Engineer: The target is a Cyanovirin-N domain-containing protein from Eurotiales: MSFHQSSEDIHIRQEDGSTMLLARVRNNAGQLIQRKIRLDDHIGNTDGWFIWGGNNFTRTARNIALEHTQYGPKLCADLEMRDGGSRGRQGVMLSDKIGNEDGHLRFLGP

The starting nanobody, numbered sequentially, is: EVQLVESGGGLVQPGGSLRLSCAASGVTLSDSYMGWFRQAPGKGREFVATHDYYKKKTRTNYADSVKGRFTISRDNAGNSVYLQMNSLRAEDTAVYYCLFAIRSGGGDPTTYNYWGQGTQVTVSS

Structure prediction before any mutation:
């Protein structure tokens, strides 16, 4: 189940140099439980590309925001390339690799 | 659906060579990023070599630990990427994964990642 279809109040917050995804996540009993997952554990910036399975994208990202789309929440940022340049604003769909497992946010693997 | 098929791994002695291949089925966009990452037991996935195709120009990058020994290349159609690994060392032992990152077009592009299943490279006397 895509987590955004079973979650409410989906947002991000900067904490200690990392980006956290926060949501009230519905469990199998129908209860909404406040959860968070550290996106920097699972998403990196490689030469200006968002990469699942990487880490610490926040360190080289600017203007980090969450955009709510009809297909779910999109993480957006300006990502620094190795040479210091930019590829413009980049996005990655969080529901591609973040799931809801009985009211827990889980990284589903790269 | 984009799928990646890796091949070319195996057992080799130190100083030997292997050539990894990764074939993508699906769509190649003009702005794409293909490459190789590796994962040794108990470690995270580590950057090895990448091929960045941008505005019809190629940029390659290598981890310091493989420069001069490994060469990444891409076929003319852009659907396959290769890693020639020469002068292999025990520390190159890992599962090697290929990555294909593409973007949707438009003013607010979305990146999609596709990873292969991995191919084992073992360098042992």
């Amino acid at each position: 189940m895509s987590f955004h279809q079973s979650s409410e109040d989906i947002h991000i917050r900067q904490e200690d140099g990392s980006t956290m995804l926060l949501a009230r996540v519905r469990n199998n009993a129908g209860q909404l439980i406040q959860r968070k997952i550290r996106l920097d554990d699972h998403i990196g910036n490689t030469d200006g590309w968002f990469i699942w399975g990487g880490n610490n994208f926040t360190r080289t990202a600017r203007n980090i925001a969450l955009e709510h789309t009809q297909y779910g929440p999109k993480l957006c940022a300006d990502l620094e390339m190795r040479d210091g340049g930019s590829r413009g604003r980049q996005g990655v769909m969080l529901s591609d690799k973040i799931g809801n497992e009985d009211g827990h946010l889980r990284f589903l693997g790269p | 659906e984009v799928q990646l098929v890796e091949s070319g791994g195996g057992l080799v002695q130190p100083g030997g060579s292997l050539r990894l291949s990764c074939a993508a089925s699906g769509v190649t966009l003009s702005d794409s990023y293909m490459g190789w990452f590796r994962q040794a037991p108990g470690k995270g996935r580590e950057f090895v070599a990448t091929h960045d195709y941008y505005k019809k120009k190629t940029r390659t990058n290598y981890a310091d630990s493989v420069k001069g020994r490994f060469t990444i290349s891409r076929d003319n159609a852009g659907n396959s990427v290769y890693l020639q690994m020469n002068s292999l060392r025990a520390e190159d032992t890992a599962v090697y994964y290929c990555l294909f990152a593409i973007r949707s077009g438009g003013g607010d592009p979305t990146t999609y990642n596709y990873w292969g299943q991995g191919t084992q490279v073992t360098v042992s006397s």

Analyst: All structures here, and the effects of every swap, are computed rather than measured.

Engineer: What do D108E and T111V, both in CDR3, do?

Analyst: Computed binding goes up sharply, making this variant the current lead. Glu108 keeps the salt bridge to the target's Lys74 and reaches Arg89 and Cys76 too, though it nears the like-charged Glu67. Val111 keeps threonine's packing on the target's Trp49 and backbone hydrogen bond to Gly91, and adds Phe50, Gln90 and Val92. A longer acid and a methyl replacing a hydroxyl both plausibly suit these surroundings, so neither gets sole credit.

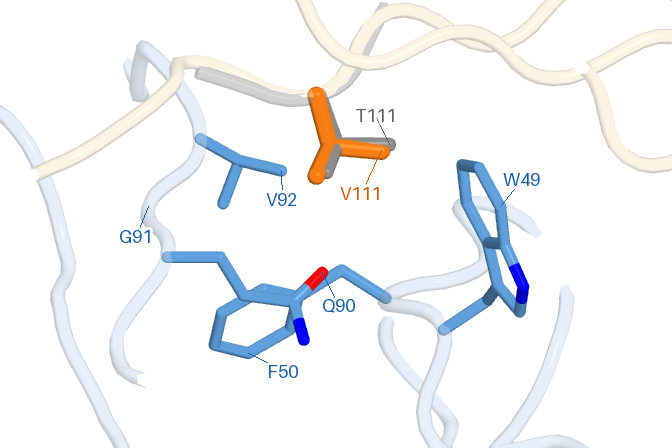
T111V beside Trp49, Phe50 and Gln90 to Val92, with the old side chain gray, the new one orange and target residues blue. Dashes in these pictures mark polar contacts in a single prediction; the text follows the consensus of the predictions, so the two can differ.

Engineer: What about Y33P in CDR1 with G107D in CDR3?

Analyst: Computed binding goes down steeply. Pro33 still touches the target's Trp49 but loses tyrosine's hydrogen bond to the Thr46 backbone. Position 107, which grazed the target's Arg89, now makes no lasting contact, and the binder's Glu108 loses its bridge to Lys74.

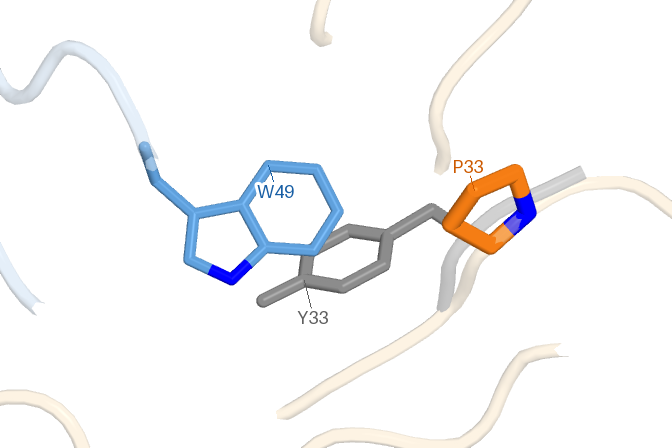
Y33P near the target's Trp49, with the old binder laid onto the new pose.

Engineer: And D52L in CDR2 with G107A?

Analyst: The drop in computed binding is large. Asp52 formed a salt bridge with the target's Arg87 and a hydrogen bond with Trp49, while leucine only rests against Trp49, so the lost charge may matter. Ala107 still just brushes the target's Arg89, but neighbouring Glu108 loses its Lys74 bridge.

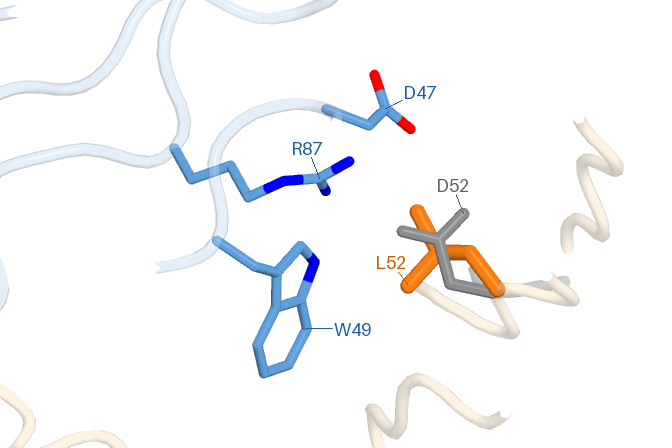
D52L among the target's Asp47, Trp49 and Arg87.

Engineer: How do P109V and V111K in CDR3 fare?

Analyst: They send computed binding far down. The pose shifts, and the backbone hydrogen bonds to the target's Gly91 pass from binder positions 109 and 111 to 108 and 110. Lys111 leaves valine's largely nonpolar site, which probably suits a charge poorly, and only skims the target's Asp96.

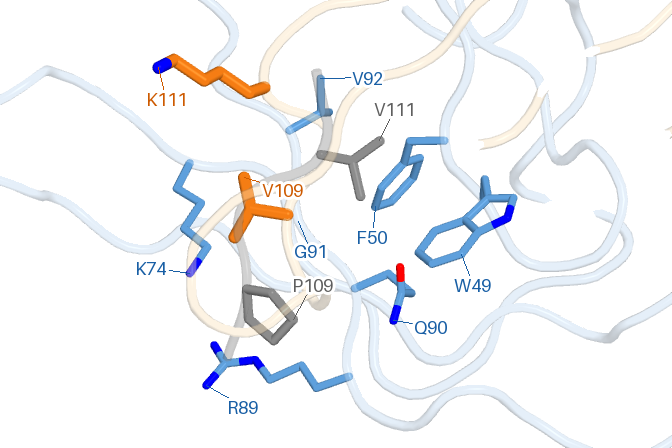
V111K and P109V near the target's Trp49, Phe50 and Gly91.

Engineer: Suppose we take Y53V in CDR2 and N113D in CDR3.

Analyst: Computed binding falls heavily, with no reliable pose to inspect. Tyr53 only grazed the target's Arg87, whereas Asn113 hydrogen-bonded to the backbone of its Phe50 and Trp52. Aspartate lacks asparagine's side-chain hydrogen donor, a possible cause.

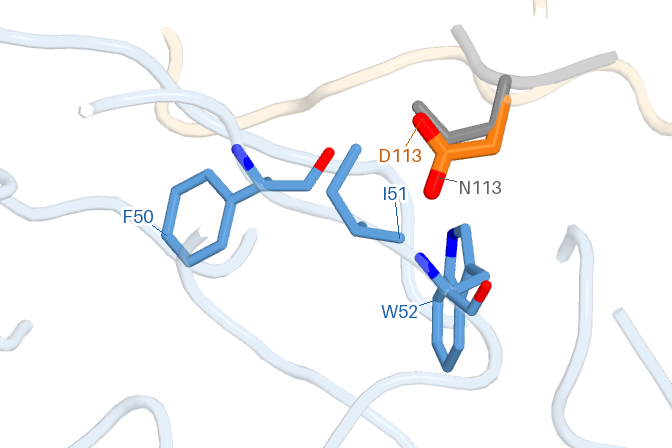
N113D laid onto the earlier pose, beside the target's Phe50, Ile51 and Trp52.

Engineer: What happens with R103Y and V111L in CDR3?

Analyst: Computed binding goes down a long way, and the binder's placement becomes uncertain. Arg103 lay against the target's Trp49 and Arg87. Leucine is nonpolar like Val111, but longer and differently branched, so it may fit poorly by the target's Phe50 and Val92.

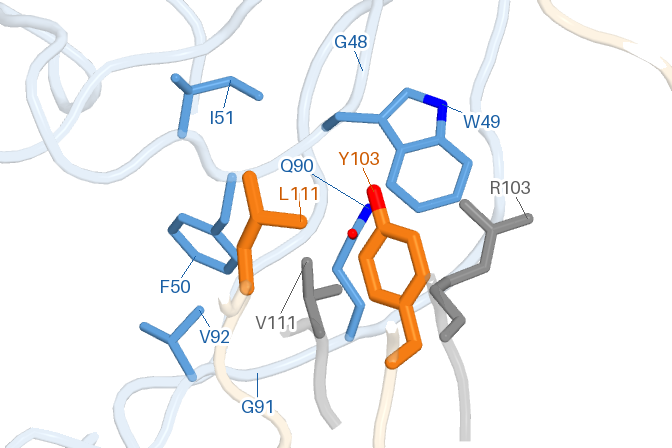
V111L and R103Y laid onto the earlier pose, near the target's Trp49, Phe50 and Val92.

Engineer: And Y33M with L99D in CDR3?

Analyst: There is a steep fall in computed binding, again without a trustworthy pose. Methionine lacks the ring and hydroxyl that Tyr33 offered the target's Trp49 and Thr46. Leu99 lightly touched the target's Ile51, where a charge could be costly.

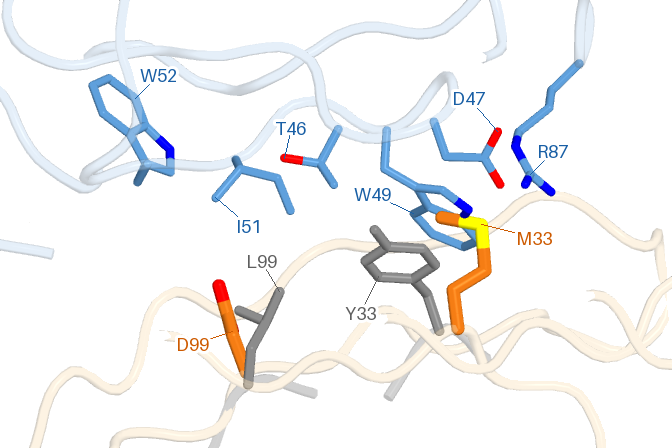
Y33M and L99D laid onto the earlier pose, near the target's Thr46, Trp49 and Ile51.

Engineer: What comes of Y54F in CDR2 with V111A?

Analyst: Computed binding goes down. Phe54 still lies against the target's Met81 and Arg87 but loses the hydrogen bond to the Ser86 backbone. Ala111 keeps the target's Trp49 and Gly91, yet seems too short for Phe50, Gln90 and Val92.

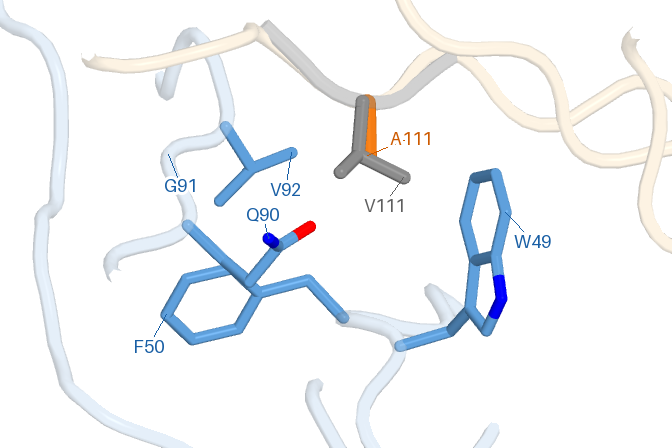
V111A beside the target's Trp49, Phe50 and Gln90 to Val92.

Engineer: How about P109D and T110D in CDR3?

Analyst: Down goes computed binding, by a wide margin. Asp109 keeps the backbone bond to the target's Gly91. Asp110 turns threonine's hydrogen bond with the target's Lys74 into a salt bridge, but gives up packing on Met93. The binder's Glu108 loses Lys74, so adjacent acids may be competing for it.

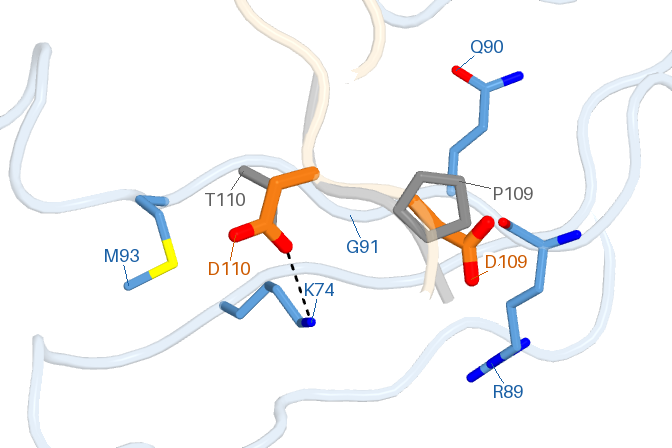
P109D and T110D near the target's Lys74, Gly91 and Met93.

Engineer: What about R103E with E108G?

Analyst: Computed binding is much lower. Glu103 stays on the target's Trp49 but leaves Arg87, despite their opposite charges. Gly108 retains only the backbone bond to the target's Lys74. Losing the bridges to Lys74 and Arg89 and the packing on Cys76 probably outweighs escaping Glu67's repulsion.

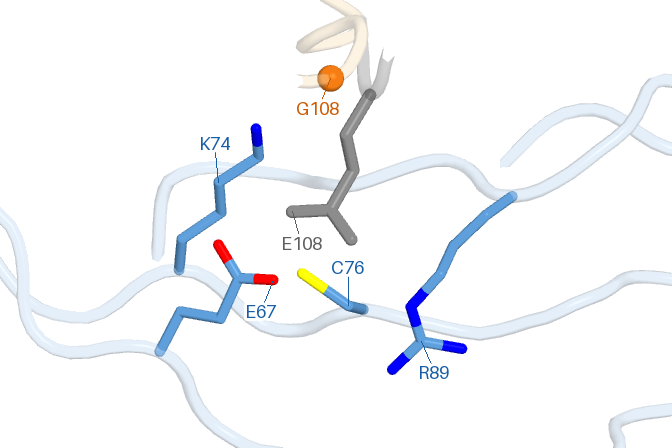
E108G among the target's Glu67, Lys74, Cys76 and Arg89.

Engineer: And two tyrosines in CDR2, D52Y and R59Y?

Analyst: They bring computed binding down sharply. Tyr52 packs against and hydrogen-bonds to the target's Asp47 and Arg87, but forfeits the salt bridge. Arg59 bridged the target's Asp47 and Asp83, while Tyr59 holds nothing steadily. This charged patch appears to prefer charged partners.

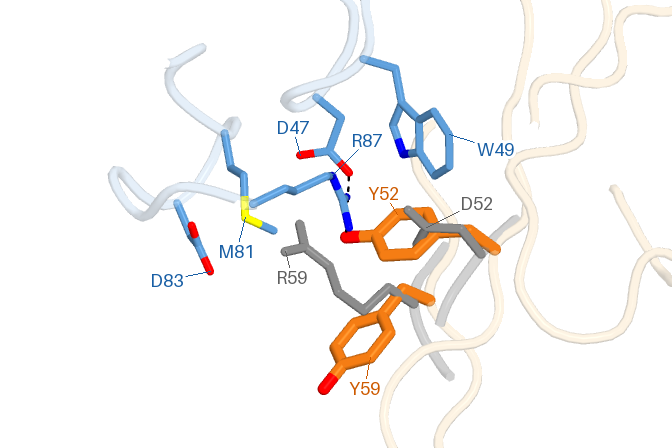
D52Y and R59Y by the target's Asp47, Asp83 and Arg87.

Engineer: What does R59G do alongside I102Y in CDR3?

Analyst: Computed binding declines. Gly59 gives up the bridges to the target's Asp47 and Asp83, while Tyr102 only skims its Trp49, as isoleucine did. The lost bridges are the likelier cause, though that is an inference.

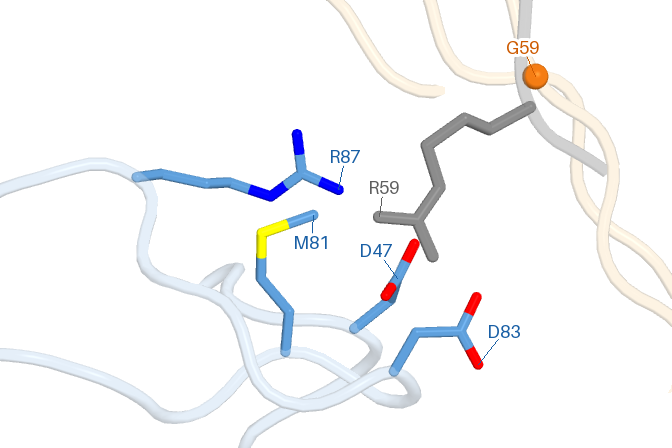
R59G near the target's Asp47, Asp83 and Arg87.

Engineer: What about Y112L and N113P in CDR3?

Analyst: Computed binding plunges, and no dependable pose emerges. Tyr112 had only slight contact with the target's Asp96. Proline cannot reproduce Asn113's bonds to the target's Phe50 and Trp52, and may also distort the loop.

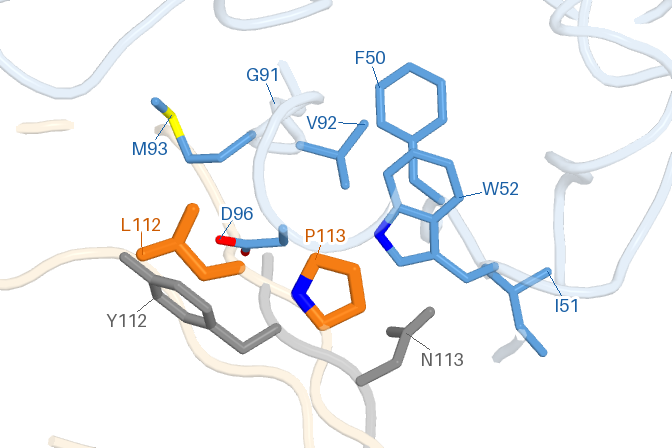
N113P and Y112L near the target's Phe50, Trp52 and Asp96.

Engineer: And P109R with V111M?

Analyst: The result is far lower computed binding. Arg109 trades the backbone bond with the target's Gly91 for one with Lys74. Met111 keeps the target's Trp49 and Gly91 but misses Phe50, Gln90 and Val92, suggesting that shape matters here as well as hydrophobicity.

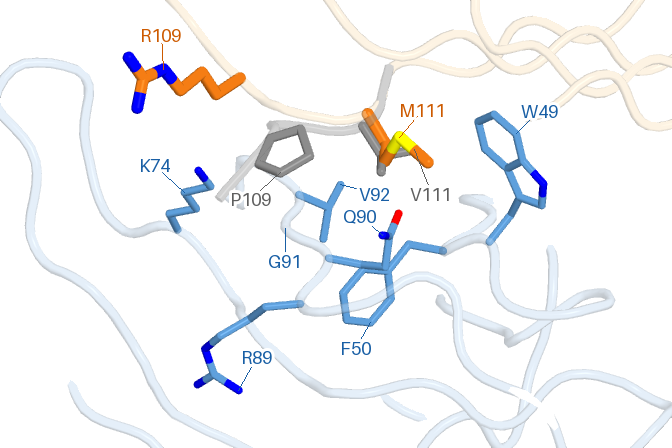
V111M and P109R near the target's Trp49, Lys74 and Gly91.

Engineer: What if R59Y is paired with N113L?

Analyst: Computed binding goes down greatly, leaving the pose uncertain. Tyrosine lacks Arg59's charge for the target's Asp47 and Asp83, and leucine lacks Asn113's amide for its Phe50 and Trp52 backbone. Either loss could contribute.

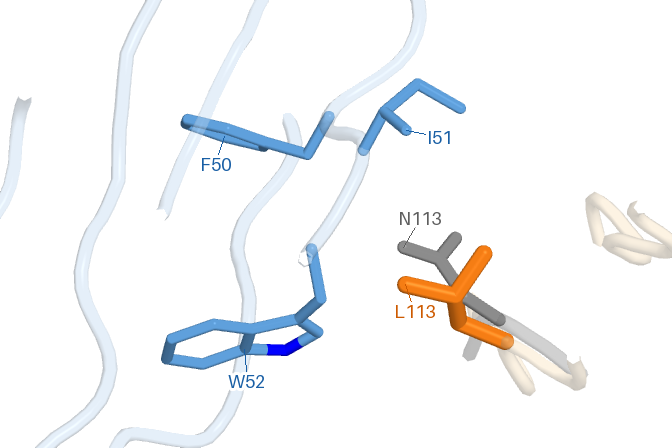
N113L laid onto the earlier pose, beside the target's Phe50, Ile51 and Trp52.

Engineer: How do L99Y and R103H turn out?

Analyst: Computed binding drops. Tyr99 packs more fully on the target's Ile51, and His103 keeps Trp49 but leaves Arg87. The binder's framework Phe37 and Phe47 come off the target's Thr46, so a local gain may cost packing elsewhere.

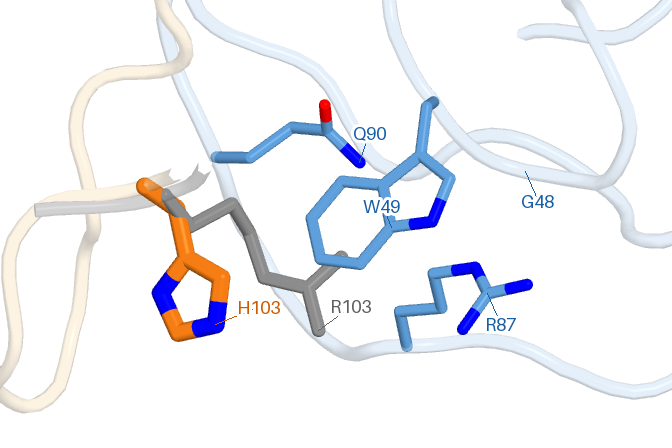
R103H near the target's Trp49 and Arg87.

Engineer: And D52E with G106L in CDR3?

Analyst: Computed binding goes up, and this variant becomes the current lead. Glu52 keeps the bridge to the target's Arg87, stays near the like-charged Asp47 and loses the hydrogen bond to Trp49. Position 106 makes no lasting contact as glycine or leucine. These contacts don't explain the gain.

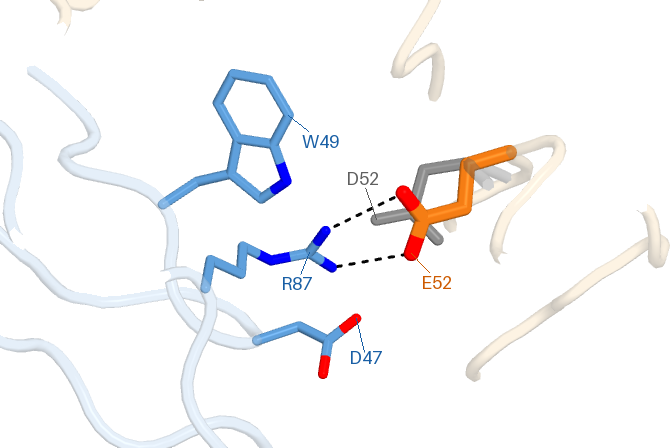
D52E among the target's Asp47, Trp49 and Arg87.

Engineer: Which design is best overall?

Analyst: That one, carrying D52E, G106L, D108E and T111V. Its computed binding is far above the start's, with a confidently predicted interface: EVQLVESGGGLVQPGGSLRLSCAASGVTLSDSYMGWFRQAPGKGREFVATHEYYKKKTRTNYADSVKGRFTISRDNAGNSVYLQMNSLRAEDTAVYYCLFAIRSGLGEPTVYNYWGQGTQVTVSS

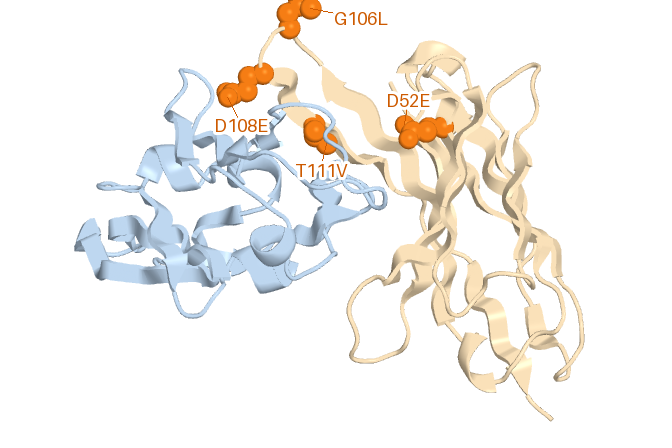
The final complex, with the target pale blue, the binder pale orange and the changed side chains as orange spheres.

Engineer: So what does this target want from a binder?

Analyst: The predictions favor a compact, branched valine at binder position 111, against the target's Trp49, Phe50, Gln90 and Val92. They favor backbone bonds from the binder's Pro109 and Val111 to Gly91, Thr110 against Lys74 and Met93, and Asn113's amide on the Phe50 and Trp52 backbone. The binder's Tyr33 and Arg103 also pack on Trp49, and its Tyr54 on Met81.

Among charges, they favor the binder's Glu108 by the target's Lys74 and Arg89, Glu52 facing Arg87, and Arg59 facing Asp47 and Asp83. They disfavor removing those charges, crowding acids beside Glu108, replacing Asn113, or making position 111 smaller, longer or charged. Every swap came paired with another, so each preference remains an inference.